User: The target is a CoA-binding domain-containing protein, or possibly one domain of it.

Target sequence: MDKLKEILENSTRVAVVGLSPKPERPSNDVARYLMQQGYDIIPVNPGHQEILGKVCYPDLKEIPGPVDVVEIFRRSEAVMPIVEDAIAIGAKYIWMQEGVFNAEAAVLAEQHGIPVVMDQCMKAVHFRLRAKGEI

Starting minibinder: QEYREYGFDREEYIREAKEEFREFTEEQLIEYLKFLLERLKRLLRRGGFDERYDVRRFERILIEIMVIFAILARMEESQ

Here is the predicted structure of the unmutated complex.
Amino acid sequence: MDKLKEILENSTRVAVVGLSPKPERPSNDVARYLMQQGYDIIPVNPGHQEILGKVCYPDLKEIPGPVDVVEIFRRSEAVMPIVEDAIAIGAKYIWMQEGVFNAEAAVLAEQHGIPVVMDQCMKAVHFRLRAKGEI
Amino acid sequence: QEYREYGFDREEYIREAKEEFREFTEEQLIEYLKFLLERLKRLLRRGGFDERYDVRRFERILIEIMVIFAILARMEESQ
């Protein structure tokens, strides 16, 4: 719990890898919630120019400026290249969403000093902590 | 991650959920319940159910829904 609270309190710029423009998709729902809570959402999804009124980048390495959290909405087997890019750009934290986990990628990130969350919904965690007055 | 291999304790999860959700206001419980119902619906509509991962997620969501209903029912009785 302290790790999750730390990430949410110490972060502003959240790169959302796999953010869909479709409102019914979990990535869109979570991104909209986080925007309401004051996070600066940076969509990362090849083939889109803009999502939720934000400039959308084809990959992490094209994002201008620092990234606090790399949030991953991709299949578990597609996670490793994303984590390698997160390491390369110096992201502070990596968050693999609900249903997403890759132990090898997590070990690699942690070896480079980047804390990793796996298989958790960022919206769910934020809501519960806020409801309890902890953030 | 293989939750069954890591010794998931259902009784402890229920106890923890009860303690946590009692801190929520009625409005927060209803809002979170709606979110949980949407998550459950998405899990059930997917084109495939991965028994290693989806069973645990389904069970956790279901437990949380049931706990919230129980708390809301008690609030209604106390009015």

Where is the site?

Reply: It spans the target's helical stretch from K123 to K132, loop residues including E98, G99, F101 and D119, and a patch around P26 and D29. All structures and binding outcomes here are computed, not measured.

User: What does the binder gain or lose from R to Q at positions 56 and 57?

Reply: This mutant is predicted to bind far worse. Position 56 has no stable contact either way, while Q57 only grazes target E98, where R57 packed. Binder E23 leaves K132, but Y53 gains hydrogen bonds to G99 and D119, so the contacts explain the drop poorly.

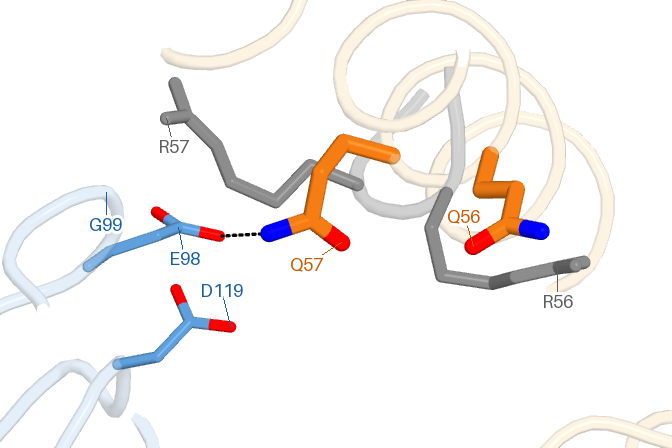
R to Q at 56 and 57 near target E98, G99 and D119, with old side chains gray, new ones orange and target residues blue. Only one of the repeated predictions is pictured each time, with dashes for its possible hydrogen bonds; some don't hold up in repeat predictions, and the text doesn't count them.

User: And E to D at position 20 with F to L at 24?

Reply: The pair is predicted to impair binding sharply. Shorter D20 keeps the salt bridge to target R128 but loses the one to K132. L24 still meets F127 and A131 but not R128. Both replacements may lack reach.

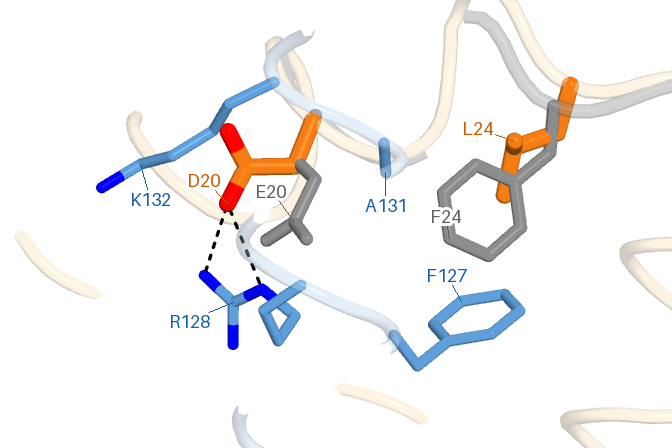
Replacements at 20 and 24 beside target F127, R128, A131 and K132.

User: Y to V at position 32, with E to W at 64?

Reply: Predicted binding is much worse, with no reliable placement. Binder Y32 lay against target A124, F127 and R128, and E64 paired with R128's charge. Valine is probably too small for the first job, and tryptophan lacks the charge for the second.

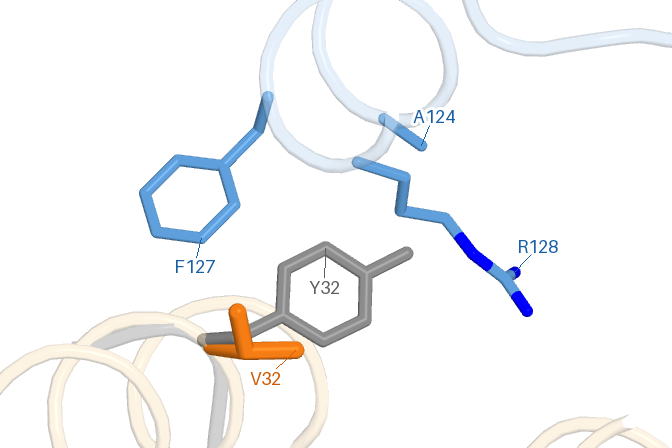
Y to V at 32, overlaid on the earlier pose, near target A124, F127 and R128.

User: How about Q to N at position 1 and R to Q at 39?

Reply: They are predicted to diminish binding greatly. Position 1 has no lasting contact. Neutral Q39 gives up the salt bridge to target E98 and only brushes D29 and K123. The binder shifts and its E20 loses K132, suggesting that R39 helps anchor it.

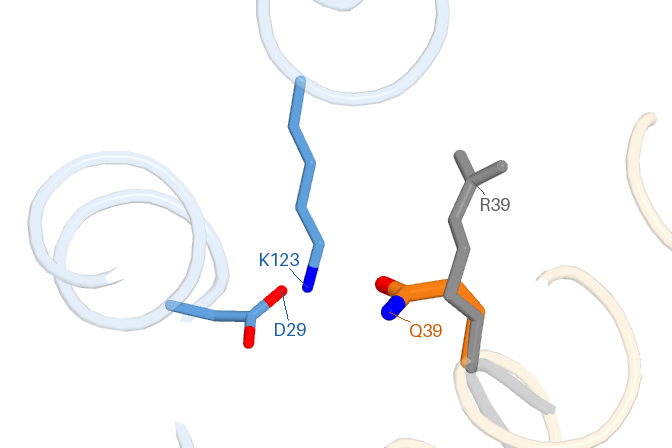
R to Q at 39 near target D29 and K123.

User: Next, A to V at position 17, F to R at 49, R to Q at 57 and R to K at 60?

Reply: This set is predicted to improve binding and becomes the running best. V17 newly grazes target R128, Q57 loosens contact with E98, and positions 49 and 60 stay unengaged. Binder Y53 hydrogen-bonds to D119 and the G99 backbone. The first mutant shares those bonds, so they cannot alone explain the gain, and no single replacement earns the credit.

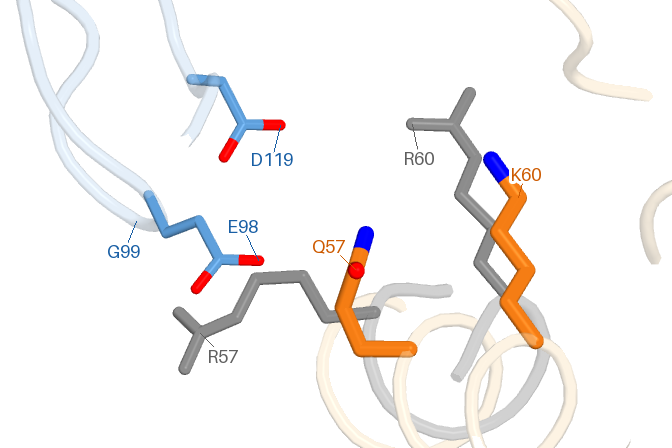
Replacements at 57 and 60 with target E98, G99 and D119.

User: From there, Y to Q at position 13, E to D at 20, Q to W at 28 and E to W at 64?

Reply: The mutant is predicted to bind far worse, and its position is uncertain. Binder Y13 skimmed target R128, Q28 rested on F127 and A131, and E20 and E64 both bridged to R128. Shortening one acid and removing the other plausibly undermines that pairing.

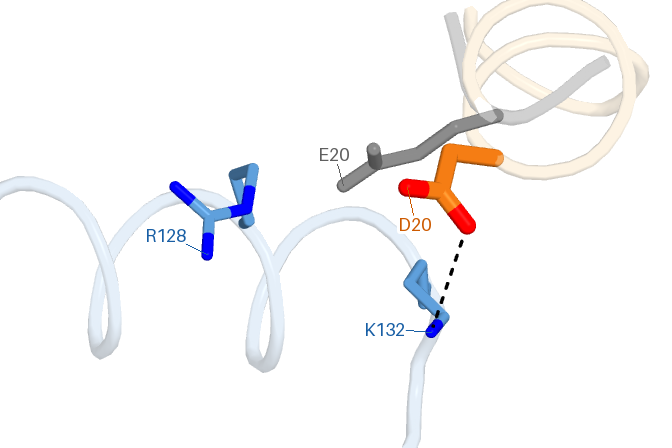
E to D at 20 beside target R128 and K132.

User: F to L at position 21, E to D at 23, Q to V at 57 and F to I at 58?

Reply: These are predicted to impair binding severely, leaving no trustworthy pose. Binder F21 packed on target R128 and E23 on K132, while 57 and 58 offered little contact. Smaller side chains may cover those long basic residues less well.

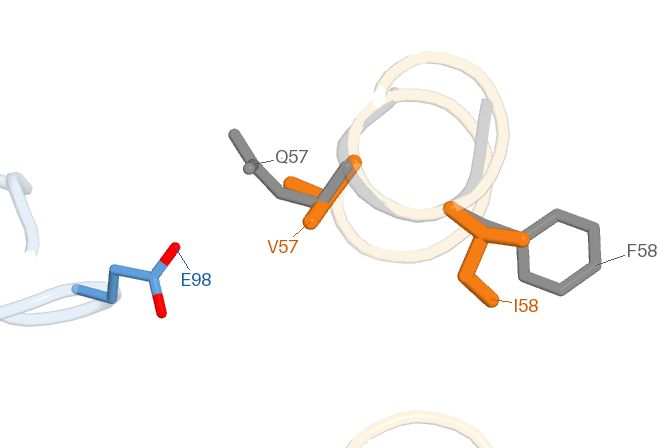
Replacements at 57 and 58, overlaid on the earlier pose, near target E98.

User: Consider E to V at position 31, R to E at 39, R to T at 42 and E to S at 64.

Reply: Binding is predicted to diminish steeply. V31 still touches target F127, but T42 loses P26 and S64 loses R128. E39 trades the E98 salt bridge for one with K123, landing near the like-charged D29, and the binder shifts.

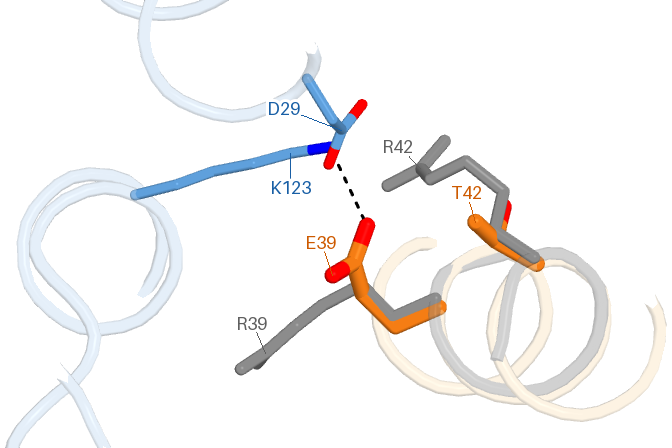
Replacements at 39 and 42 near target D29 and K123.

User: F to N at position 21, F to Y at 35, R to E at 42 and Y to Q at 53?

Reply: The prediction is much worse binding, without a dependable pose. All were contact residues: binder F21 on target R128, F35 on K123 and A124, R42 on P26, and Y53 on G99 and D119. The damage cannot be apportioned.

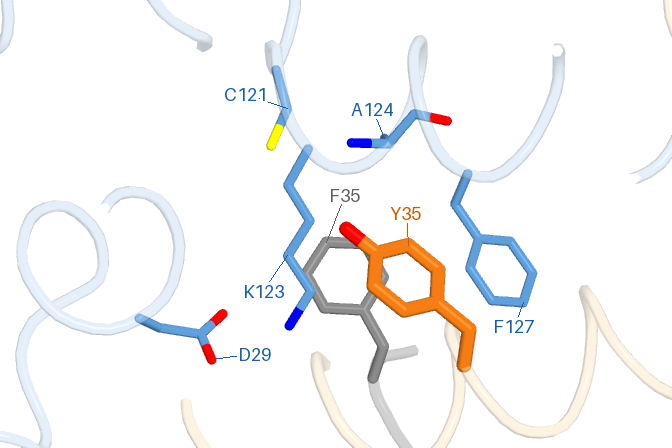
F to Y at 35 among target D29, C121, K123, A124 and F127.

User: Just E to R at position 31 and F to L at 35?

Reply: Together they are predicted to impair binding heavily, and the docking is unclear. Binder E31 lay on target F127, and F35 on K123 and A124. Arginine adds positive charge near a basic helix, and leucine offers less surface; either could matter.

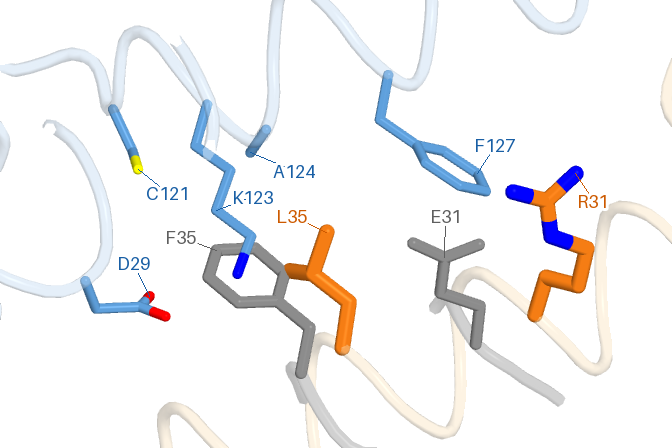
Replacements at 31 and 35 near target K123, A124 and F127.

User: E to L at position 20, F to V at 21, and F to Y at 24 and 35?

Reply: This mutant is predicted to bind far worse and finds no convincing pose. Leucine cannot form E20's salt bridges to target R128 and K132, and valine removes the ring against R128. The added hydroxyls may also suit the packing around A124 and A131 poorly.

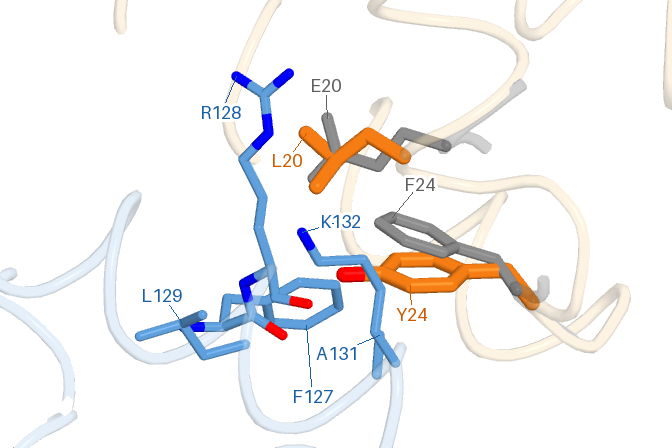
Replacements at 20 and 24, overlaid on the earlier pose, near target F127, R128 and K132.

User: E to Q at position 20, R to T at 42, Y to L at 53 and S to A at 78?

Reply: They are predicted to diminish binding drastically, with placement unresolved. Q20 lacks the charge for target R128 and K132, T42 has less reach toward P26, and L53 has no hydroxyl for G99 or D119. S78 had no consistent contact.

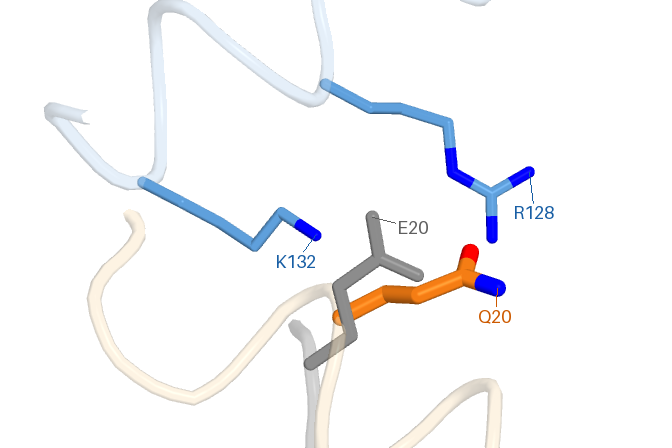
E to Q at 20, overlaid on the earlier pose, beside target R128 and K132.

User: What about E to Q at position 20 with R to E at 39?

Reply: Predicted binding is far worse. Q20 hydrogen-bonds to target R128, but its salt bridges are gone. E39 again leaves E98 for K123, close to D29. The binder moves, its F21 slipping off R128 and F24 off F127, so the original charges appear to hold it in register.

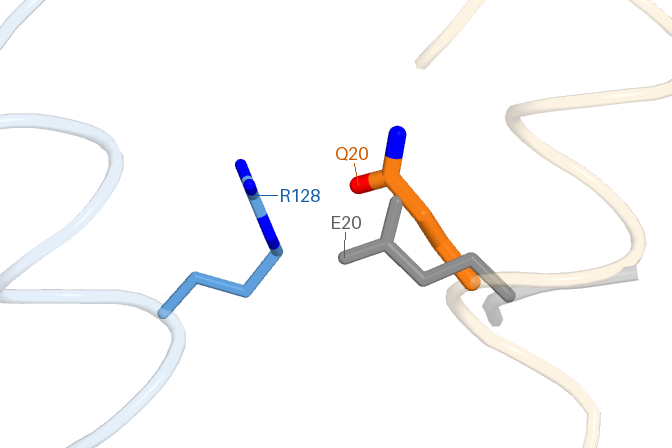
E to Q at 20 beside target R128.

User: V to F at position 17, Q to N at 28, Y to F at 32 and R to L at 42?

Reply: The combination is predicted to impair binding greatly. F17 packs on target R128, N28 leaves F127 and hydrogen-bonds to A131's backbone, F32 keeps its partners, and L42 moves from P26 to E24 and D29. In the shifted pose, binder F21 and E64 lose R128, perhaps displaced by bulky F17.

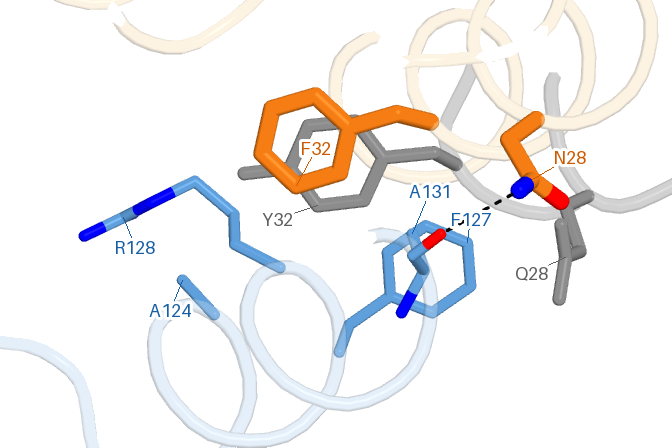
Replacements at 28 and 32 near target A124, F127, R128 and A131.

User: Y to F at position 13, E to D at 20, F to P at 21 and E to Y at 23?

Reply: These are predicted to diminish binding severely, and no credible pose emerges. The original residues all touched target R128 or K132. Proline probably also disrupts the binder's first helix.

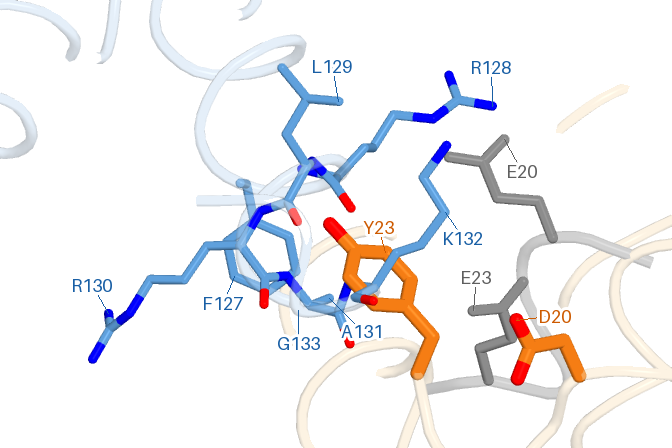
Replacements at 20 and 23, overlaid on the earlier pose, along target F127 to G133.

User: Y to F at position 32 with R to E at 42?

Reply: The pair is predicted to bind much worse. Yet F32 keeps target F127 and R128 and adds A124, and E42 still touches P26. Electrostatics may contribute: position 42 turns negative near D29, and binder R45 approaches target R25. The lost hydroxyl could matter too.

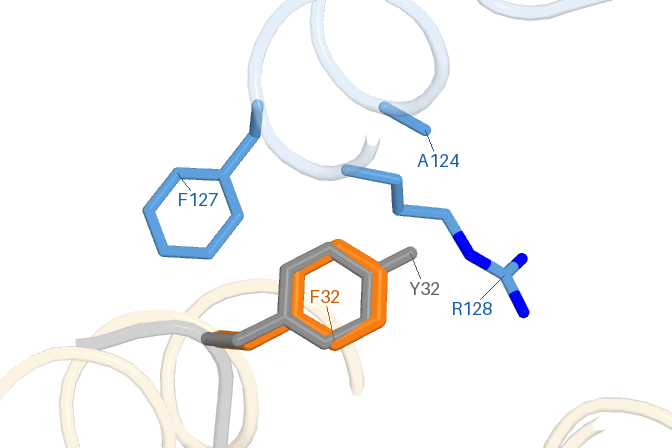
Y to F at 32 against target A124, F127 and R128.

User: Q to N at position 28 and V to A at 55?

Reply: This mutant is predicted to boost binding and becomes the running best. N28 packs on target F127 and A131 as Q28 did, and position 55 has no stable target contact. Binder F24 gains K132, hinting at a closer fit, though neither replacement is isolated.

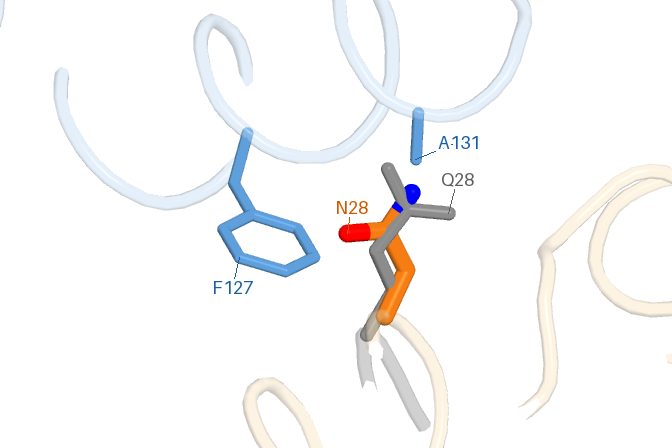
Q to N at 28 beside target F127 and A131.

User: E to L at position 23, F to R at 24, Y to K at 32 and F to K at 35?

Reply: They are predicted to impair binding sharply, with no reliable pose. Binder E23 touched target K132, and the rings covered the helix from K123 to K132. Positive charges in their place probably repel that basic surface.

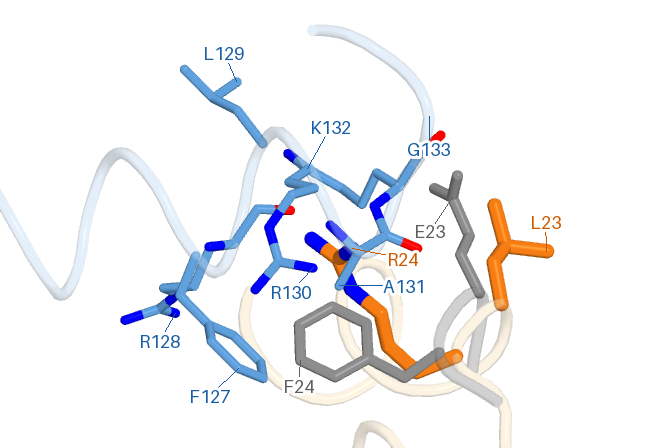
Replacements at 23 and 24, overlaid on the earlier pose, along target F127 to G133.

User: Which design is best overall, and what does this target want?

Reply: The best carries V17, N28, R49, A55, Q57 and K60. It is predicted to bind better than the start, with a confidently modelled interface.

Final sequence: QEYREYGFDREEYIREVKEEFREFTEENLIEYLKFLLERLKRLLRRGGRDERYDARQFEKILIEIMVIFAILARMEESQ

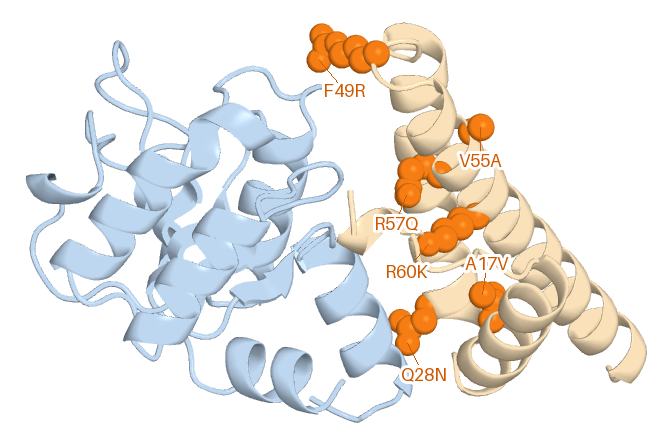
The final complex, with the target pale blue, the binder pale orange and changed side chains as orange spheres.

The predictions favor aromatic binder residues at 21, 24, 32 and 35 against the target's K123 to K132 helix, with glutamates at 20 and 64 pairing with R128, and E20 also with K132. They favor arginines at 39 and 42, facing target E98 and D29, and tyrosine at 53 for hydrogen bonds to G99 and D119.

They disfavor shrinking those rings, shortening or neutralizing those acids, and placing negative charge near D29 or positive charge against the basic helix. Because replacements come in groups, these preferences are inferences. Both predicted gains keep the central residues and change peripheral ones.